User: The target is an Hpt domain-containing protein from Ferrimonas, possibly just one domain of it: MAVILNETCIDNLAADAGEDLLGELITVFIDEMEHRQEQVREANVMGQYQELAHSIKGSALTFGADALAEIAKEIEHRSKDQDQEVTAKLPELELCLKQTREQYQNYLNKLP

The starting binder is a nanobody: QVQLVESGGGLVQAGGSLRLSCAASGITSSIIIMGWYRQAPGKERELVAGISITSDKTYYADSVKGRFTISRDNAKNTVYLQMNSLKPEDTAVYYCAAIDLDGPYKFYWGQGTQVTVSS

Where do they meet?

Model: On a helical face of the target. The binder's CDR1 and framework cover target Ala17, Leu21 and Leu25, its CDR2 surrounds target Glu24, and its CDR3 reaches target Asp16, Thr62 and Phe63. Numbering is sequential along each chain, not an antibody scheme. All structures and outcomes here are computed, not measured.

User: Call the best design so far the template. Binder Ile32 rests on target Leu25, and Pro104 grazes target Thr62. Do Ile32 to Val and Pro104 to Ala make a weaker binder?

Model: Not weaker; stronger, in fact, by prediction, so both enter the template. Val32 meets target Val28, Ala104 still grazes Thr62, and binder Ile33 gains contact with target Glu24. Smaller side chains may settle more easily, but neither change is tested alone.

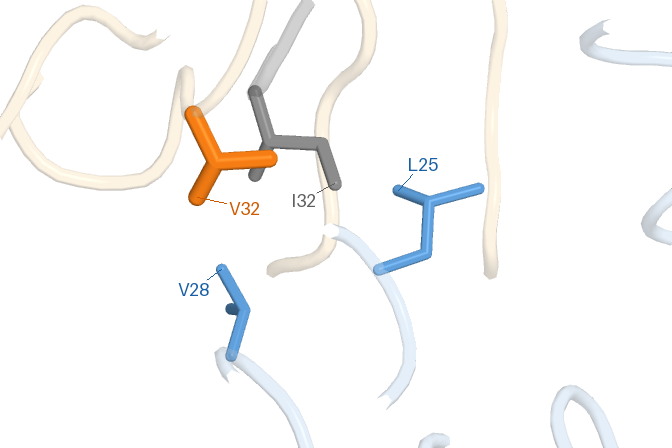
Ile32 to Val beside target Leu25 and Val28, with the old side chain gray, the new one orange and target residues blue. Each close-up shows one of several predicted models, with close polar atoms joined by dashes; the description keeps to bonds found in a majority of the models.

User: Binder Tyr59 lies against target Leu21 and Glu24, hydrogen bonding to the latter. Does Tyr59 to Arg improve binding?

Model: No, predicted binding declines sharply, and no reliable pose emerges. Nearby acidic residues evidently don't guarantee that a long, positive side chain fits.

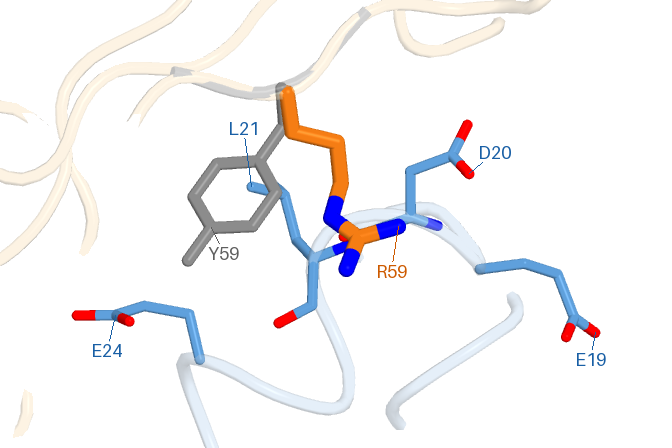
Tyr59 to Arg, overlaid on the template's pose, near target Glu19, Asp20, Leu21 and Glu24.

User: Binder Val32 touches target Val28. Does Val32 to Tyr lose affinity?

Model: Yes, much predicted affinity is lost, and the pose becomes uncertain. The ring is probably too bulky for this spot.

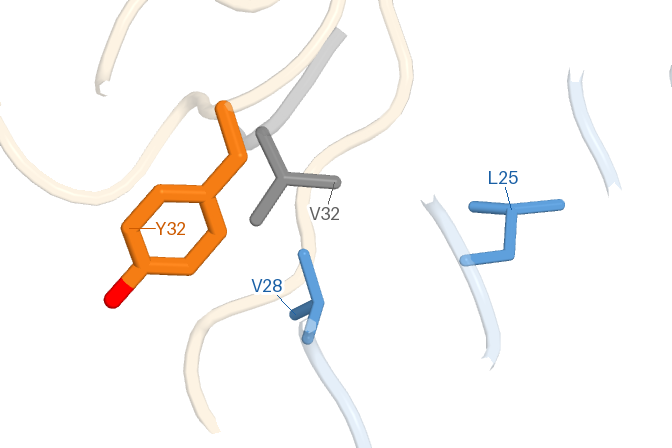
Val32 to Tyr, overlaid on the template's pose, near target Leu25 and Val28.

User: Binder Ser52 hydrogen bonds to target Glu24, while Ala104 brushes target Thr62. Do Ser52 to Arg and Ala104 to Val weaken binding?

Model: Yes, the model gives a weaker binder. Arg52 forms salt bridges with target Glu24 and Asp31, and Val104 still only brushes Thr62, but binder Leu47 leaves target Gly18. Arginine's bulk may shift the binder, though either change could be responsible.

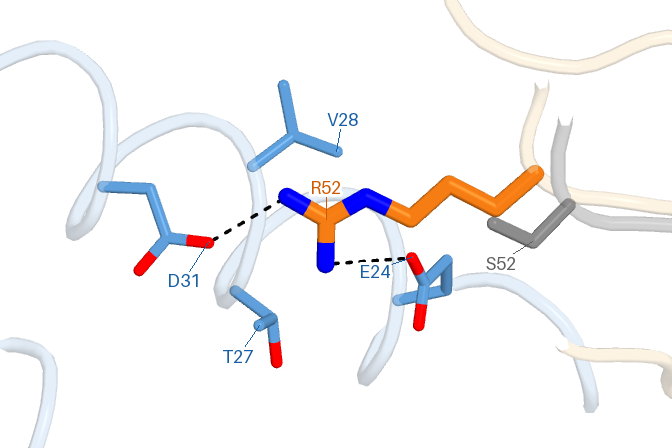
Ser52 to Arg with target Glu24, Thr27, Val28 and Asp31.

User: Binder Leu101 sits against target Val28 and Phe63. Does Leu101 to Val improve on the template?

Model: No, predicted binding is on a par, so leucine stays. Valine only skims target Val28 and Glu32, suggesting that leucine's hydrophobic contacts contribute little.

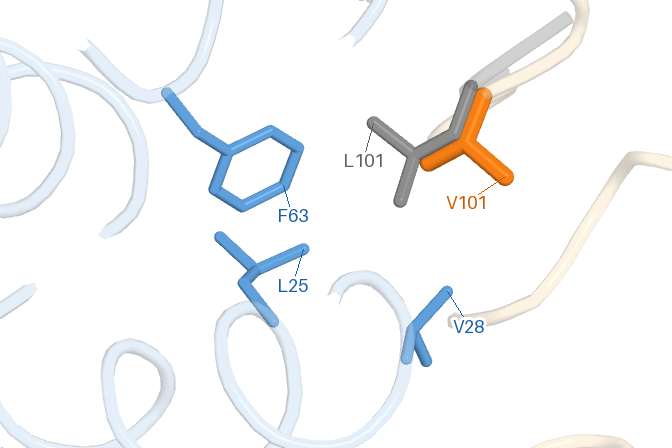
Leu101 to Val with target Leu25, Val28 and Phe63.

User: Binder Ile33 covers target Leu21, Glu24 and Leu25, and Tyr59 shares the first two. Do Ile33 to His and Tyr59 to Gln lose affinity?

Model: No, computed affinity is preserved, and the template stands. The pose differs, however: His33 meets target Val28, and Gln59 lightly touches target Glu24, Thr27 and Asp31. The new placement may compensate for the lost packing.

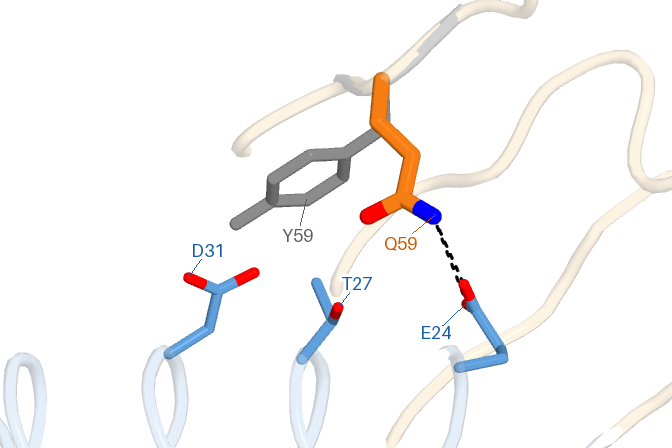
Tyr59 to Gln, with the old binder overlaid on the new pose, near target Glu24, Thr27 and Asp31.

User: Does Tyr59 to Asn alone, replacing that ring on target Leu21 and Glu24, weaken the binder?

Model: Not weaker, just equivalent in the model, so tyrosine remains. Asn59 touches target Gly18, Asp20 and Leu21 and hydrogen bonds to the backbone of Glu19 and Asp20. Binder Tyr37 shifts its backbone bond from target Ala17 to Asp16. These new bonds plausibly substitute for the old.

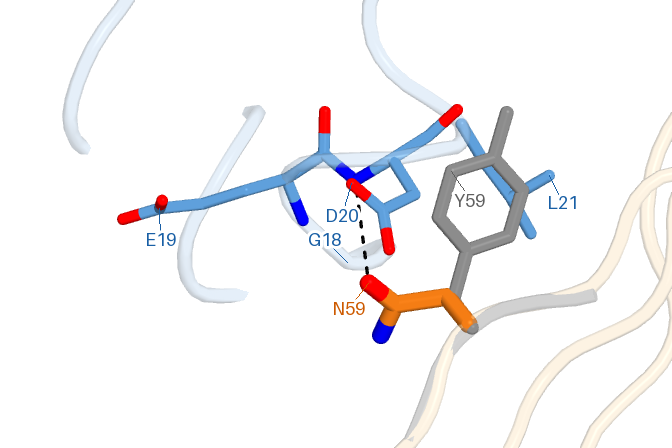
Tyr59 to Asn, with the old binder overlaid on the new pose, near target Gly18, Glu19, Asp20 and Leu21.

User: Binder Thr58 has no lasting target contact, and Phe107 lies on target Asp16 and Ala17. Do Thr58 to Leu and Phe107 to Ile improve binding?

Model: Yes, predicted binding improves greatly, and both join the template. Leu58 makes no lasting contact either, and Ile107 touches the same pair lightly. Elsewhere, binder Thr54 and Ser55 gain hydrogen bonds to target Glu24, and Tyr105 to target Asp16. The benefit may come indirectly from better-seated loops, and can't be assigned to either change.

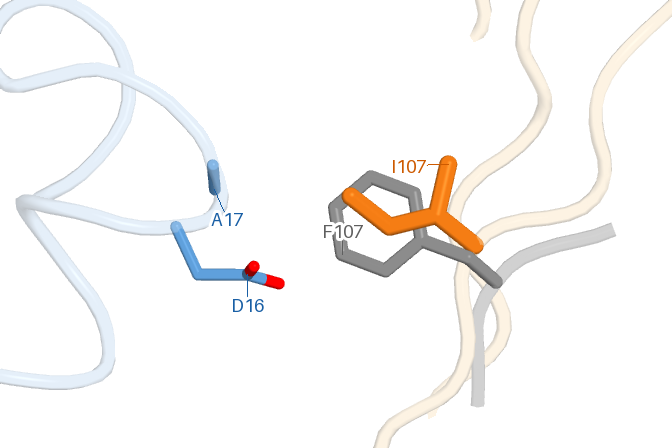
Phe107 to Ile with target Asp16 and Ala17.

User: Binder Ser52 and Tyr59 both hydrogen bond to target Glu24. Do Ser52 to His and Tyr59 to Lys lose affinity?

Model: Yes, predicted affinity falls steeply, with no dependable pose. Crowding at 52 or a positive charge at 59 could explain it, and both would echo earlier variants.

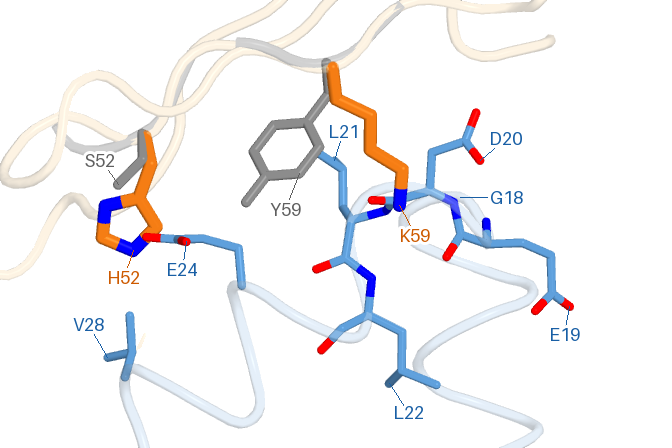
Ser52 to His and Tyr59 to Lys, overlaid on the template's pose, near target Asp20, Leu21, Glu24 and Val28.

User: Binder Ser55 also bonds to target Glu24, and Ala104 skims target Thr62. Do Ser55 to Lys and Ala104 to Asn make a weaker binder?

Model: Yes, a weaker one is predicted. Lys55 pairs with target Asp31 instead, binder Thr54 also loses its bond to Glu24, and Asn104 stays marginal. The salt bridge probably doesn't repay the lost hydrogen bonds, though Asn104 may share the blame.

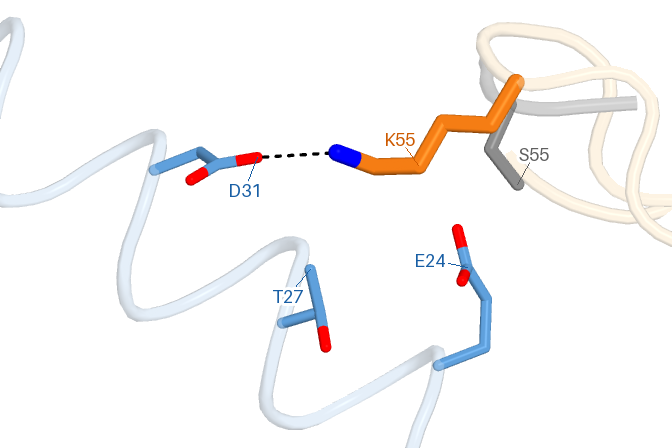
Ser55 to Lys with target Glu24, Thr27 and Asp31.

User: Binder Gly103 grazes target Gly58, Ser59 and Thr62. Binder Tyr105 contacts target Leu13, Asp16, Ala17 and Thr62, hydrogen bonding to Asp16. Do Gly103 to Arg and Tyr105 to Gly improve binding?

Model: No, modelled binding declines severely. Arg103 makes little contact, Gly105 keeps only a backbone bond to target Thr62, and binder Asp102 nears the like-charged target Glu32. Losing the ring is a likely cause, but it isn't isolated.

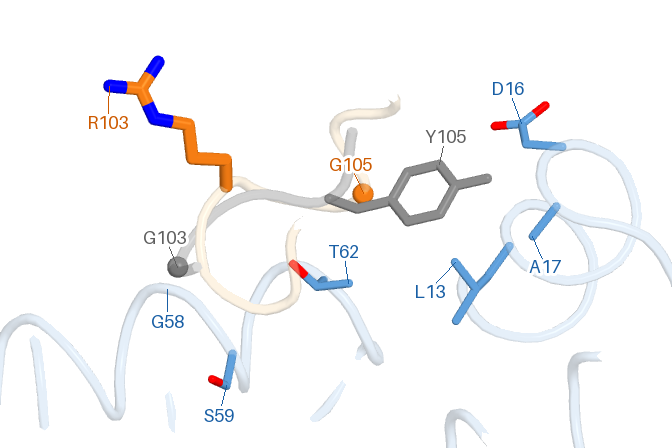
Gly103 to Arg and Tyr105 to Gly with target Leu13, Asp16, Ala17, Gly58, Ser59 and Thr62.

User: Does Leu101 to Arg, replacing the binder leucine on target Val28 and Phe63, lose affinity?

Model: No, it gains a great deal of predicted affinity and becomes the template. Arg101 lies against target Glu32, despite positive Arg36 nearby. Binder Asp102 forms a salt bridge with that arginine, Ile99 reaches target Leu25, and Ala104 meets target Gly58. Binder Tyr105 leaves target Leu13 and Asp16 for the patch leucine occupied. The gain probably reflects this reorganized CDR3.

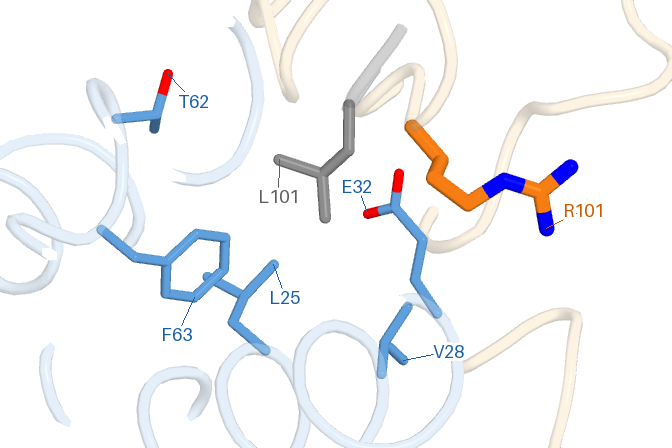
Leu101 to Arg with target Leu25, Val28, Glu32, Thr62 and Phe63.

User: Besides touching target Gly58, binder Ala104 makes a backbone bond to target Thr62. Binder Tyr105 now contacts target Val28, Ser59 and Phe63 and hydrogen bonds to Glu32. Do Ala104 to Gln and Tyr105 to Val weaken binding?

Model: Yes, it is predicted to be far weaker. Gln104 bonds to target His54, and Val105 keeps Phe63 and makes a backbone bond to Ser59. But binder Arg101 and Asp102 lose target Glu32 and Arg36. Tyrosine may brace the loop, although glutamine could also disturb it.

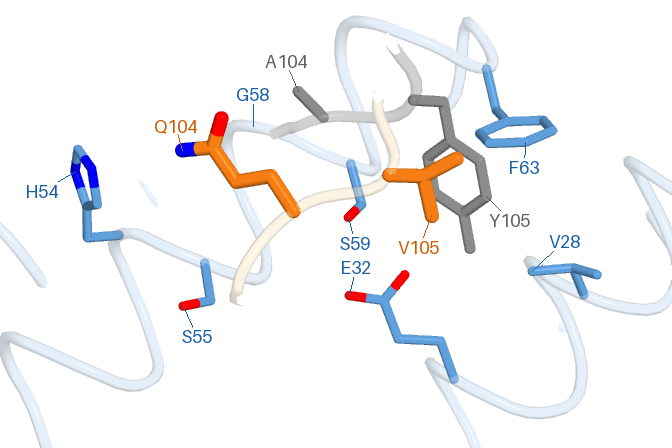
Ala104 to Gln and Tyr105 to Val with target Val28, Glu32, His54, Gly58, Ser59 and Phe63.

User: Binder Tyr59 still rests on target Leu21 and Glu24. Does Tyr59 to Trp improve binding?

Model: No, computed binding is on a par, and tyrosine is kept. Tryptophan covers both residues plus target Asp20, and hydrogen bonds to Asp20's backbone instead of Glu24. It looks like an even trade.

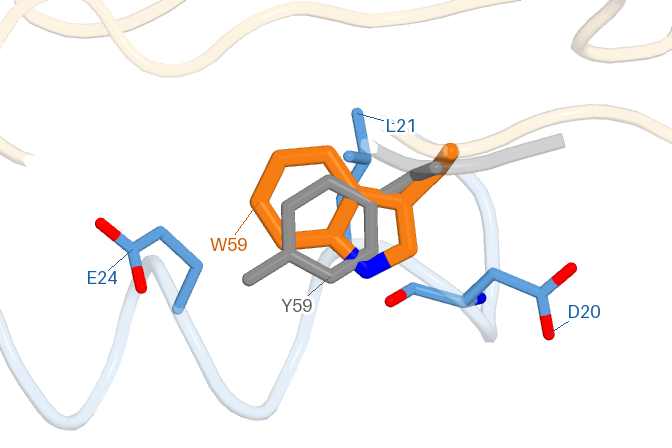
Tyr59 to Trp with target Asp20, Leu21 and Glu24.

User: Does Ser55 to Ile, replacing a binder hydroxyl bonded to target Glu24, lose affinity?

Model: Yes, predicted affinity is lost. Isoleucine hardly reaches Glu24, and binder Tyr59 lets go of it too. This single change suggests that the serine helps organize the bonds around that carboxylate.

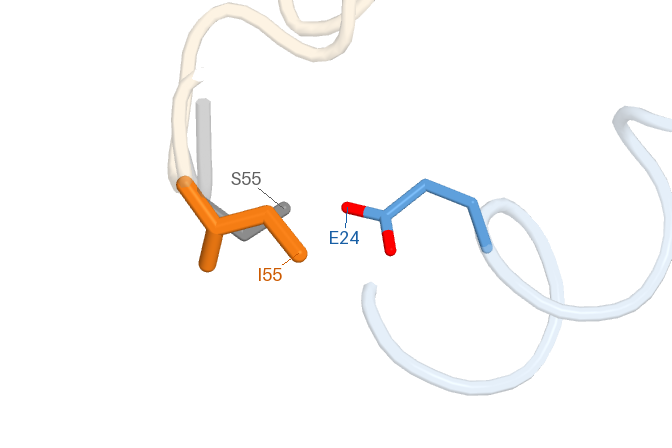
Ser55 to Ile with target Glu24.

User: Binder Val32 sits on target Val28. Does reverting Val32 to Ile weaken the binder?

Model: Not weaker, just equivalent by prediction, so valine stays. Isoleucine makes the same contact, and either seems compact enough. Binder Tyr105 gains target Phe29, while Asp102 loses its salt bridge to target Arg36, so that bridge appears dispensable.

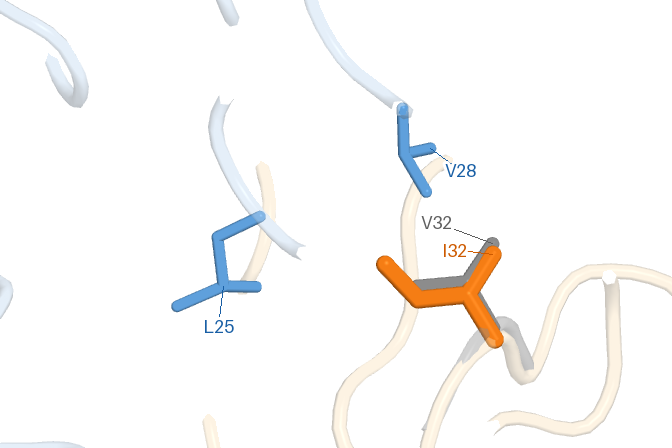
Val32 to Ile with target Leu25 and Val28.

User: Binder Tyr59 holds target Leu21 and Glu24, and Tyr105 holds target Val28, Glu32, Ser59 and Phe63. Do Tyr59 to Lys and Tyr105 to Lys improve binding?

Model: No, predicted binding declines drastically, leaving no trustworthy pose. Flexible, charged lysines probably suit these partly hydrophobic surfaces poorly, though their effects can't be separated.

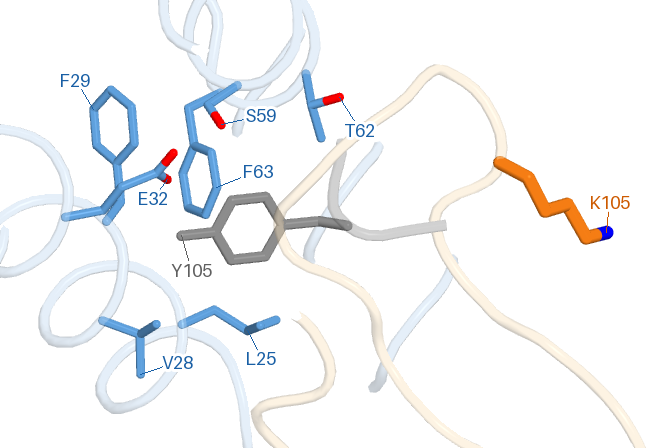
Tyr105 to Lys, overlaid on the template's pose, near target Val28, Phe29, Glu32, Ser59 and Phe63.

User: Which design comes out best?

Model: The one carrying Ile32 to Val, Thr58 to Leu, Leu101 to Arg, Pro104 to Ala and Phe107 to Ile. It is predicted to bind far better than the start, with a confidently modelled interface: QVQLVESGGGLVQAGGSLRLSCAASGITSSIVIMGWYRQAPGKERELVAGISITSDKLYYADSVKGRFTISRDNAKNTVYLQMNSLKPEDTAVYYCAAIDRDGAYKIYWGQGTQVTVSS

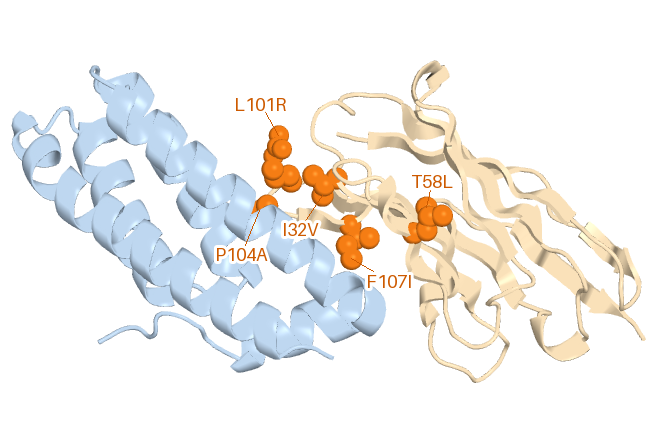
The final complex, with the target pale blue, the binder pale orange and side chains that differ from the start as orange spheres.

User: What does this target want from a binder?

Model: The predictions favor small hydrogen-bond donors around target Glu24, notably binder Ser52 and Ser55. They favor compact hydrophobic residues, Val or Ile at binder 32 with Ile33 and Ile99, over target Leu21, Leu25 and Val28. In CDR3, they favor Arg101 beside target Glu32, a small Ala104, and Tyr105 against target Val28 and Phe63. Binder Leu58 and Ile107 are supported only as a pair, and position 59 accepts neutral side chains from Asn to Trp.

They argue against tyrosine at binder 32, Arg or Lys at 59, larger residues at 52 or 55, and replacing Tyr105, though much of that evidence comes from paired changes. On this acidic face, a new salt bridge alone does not ensure better predicted binding.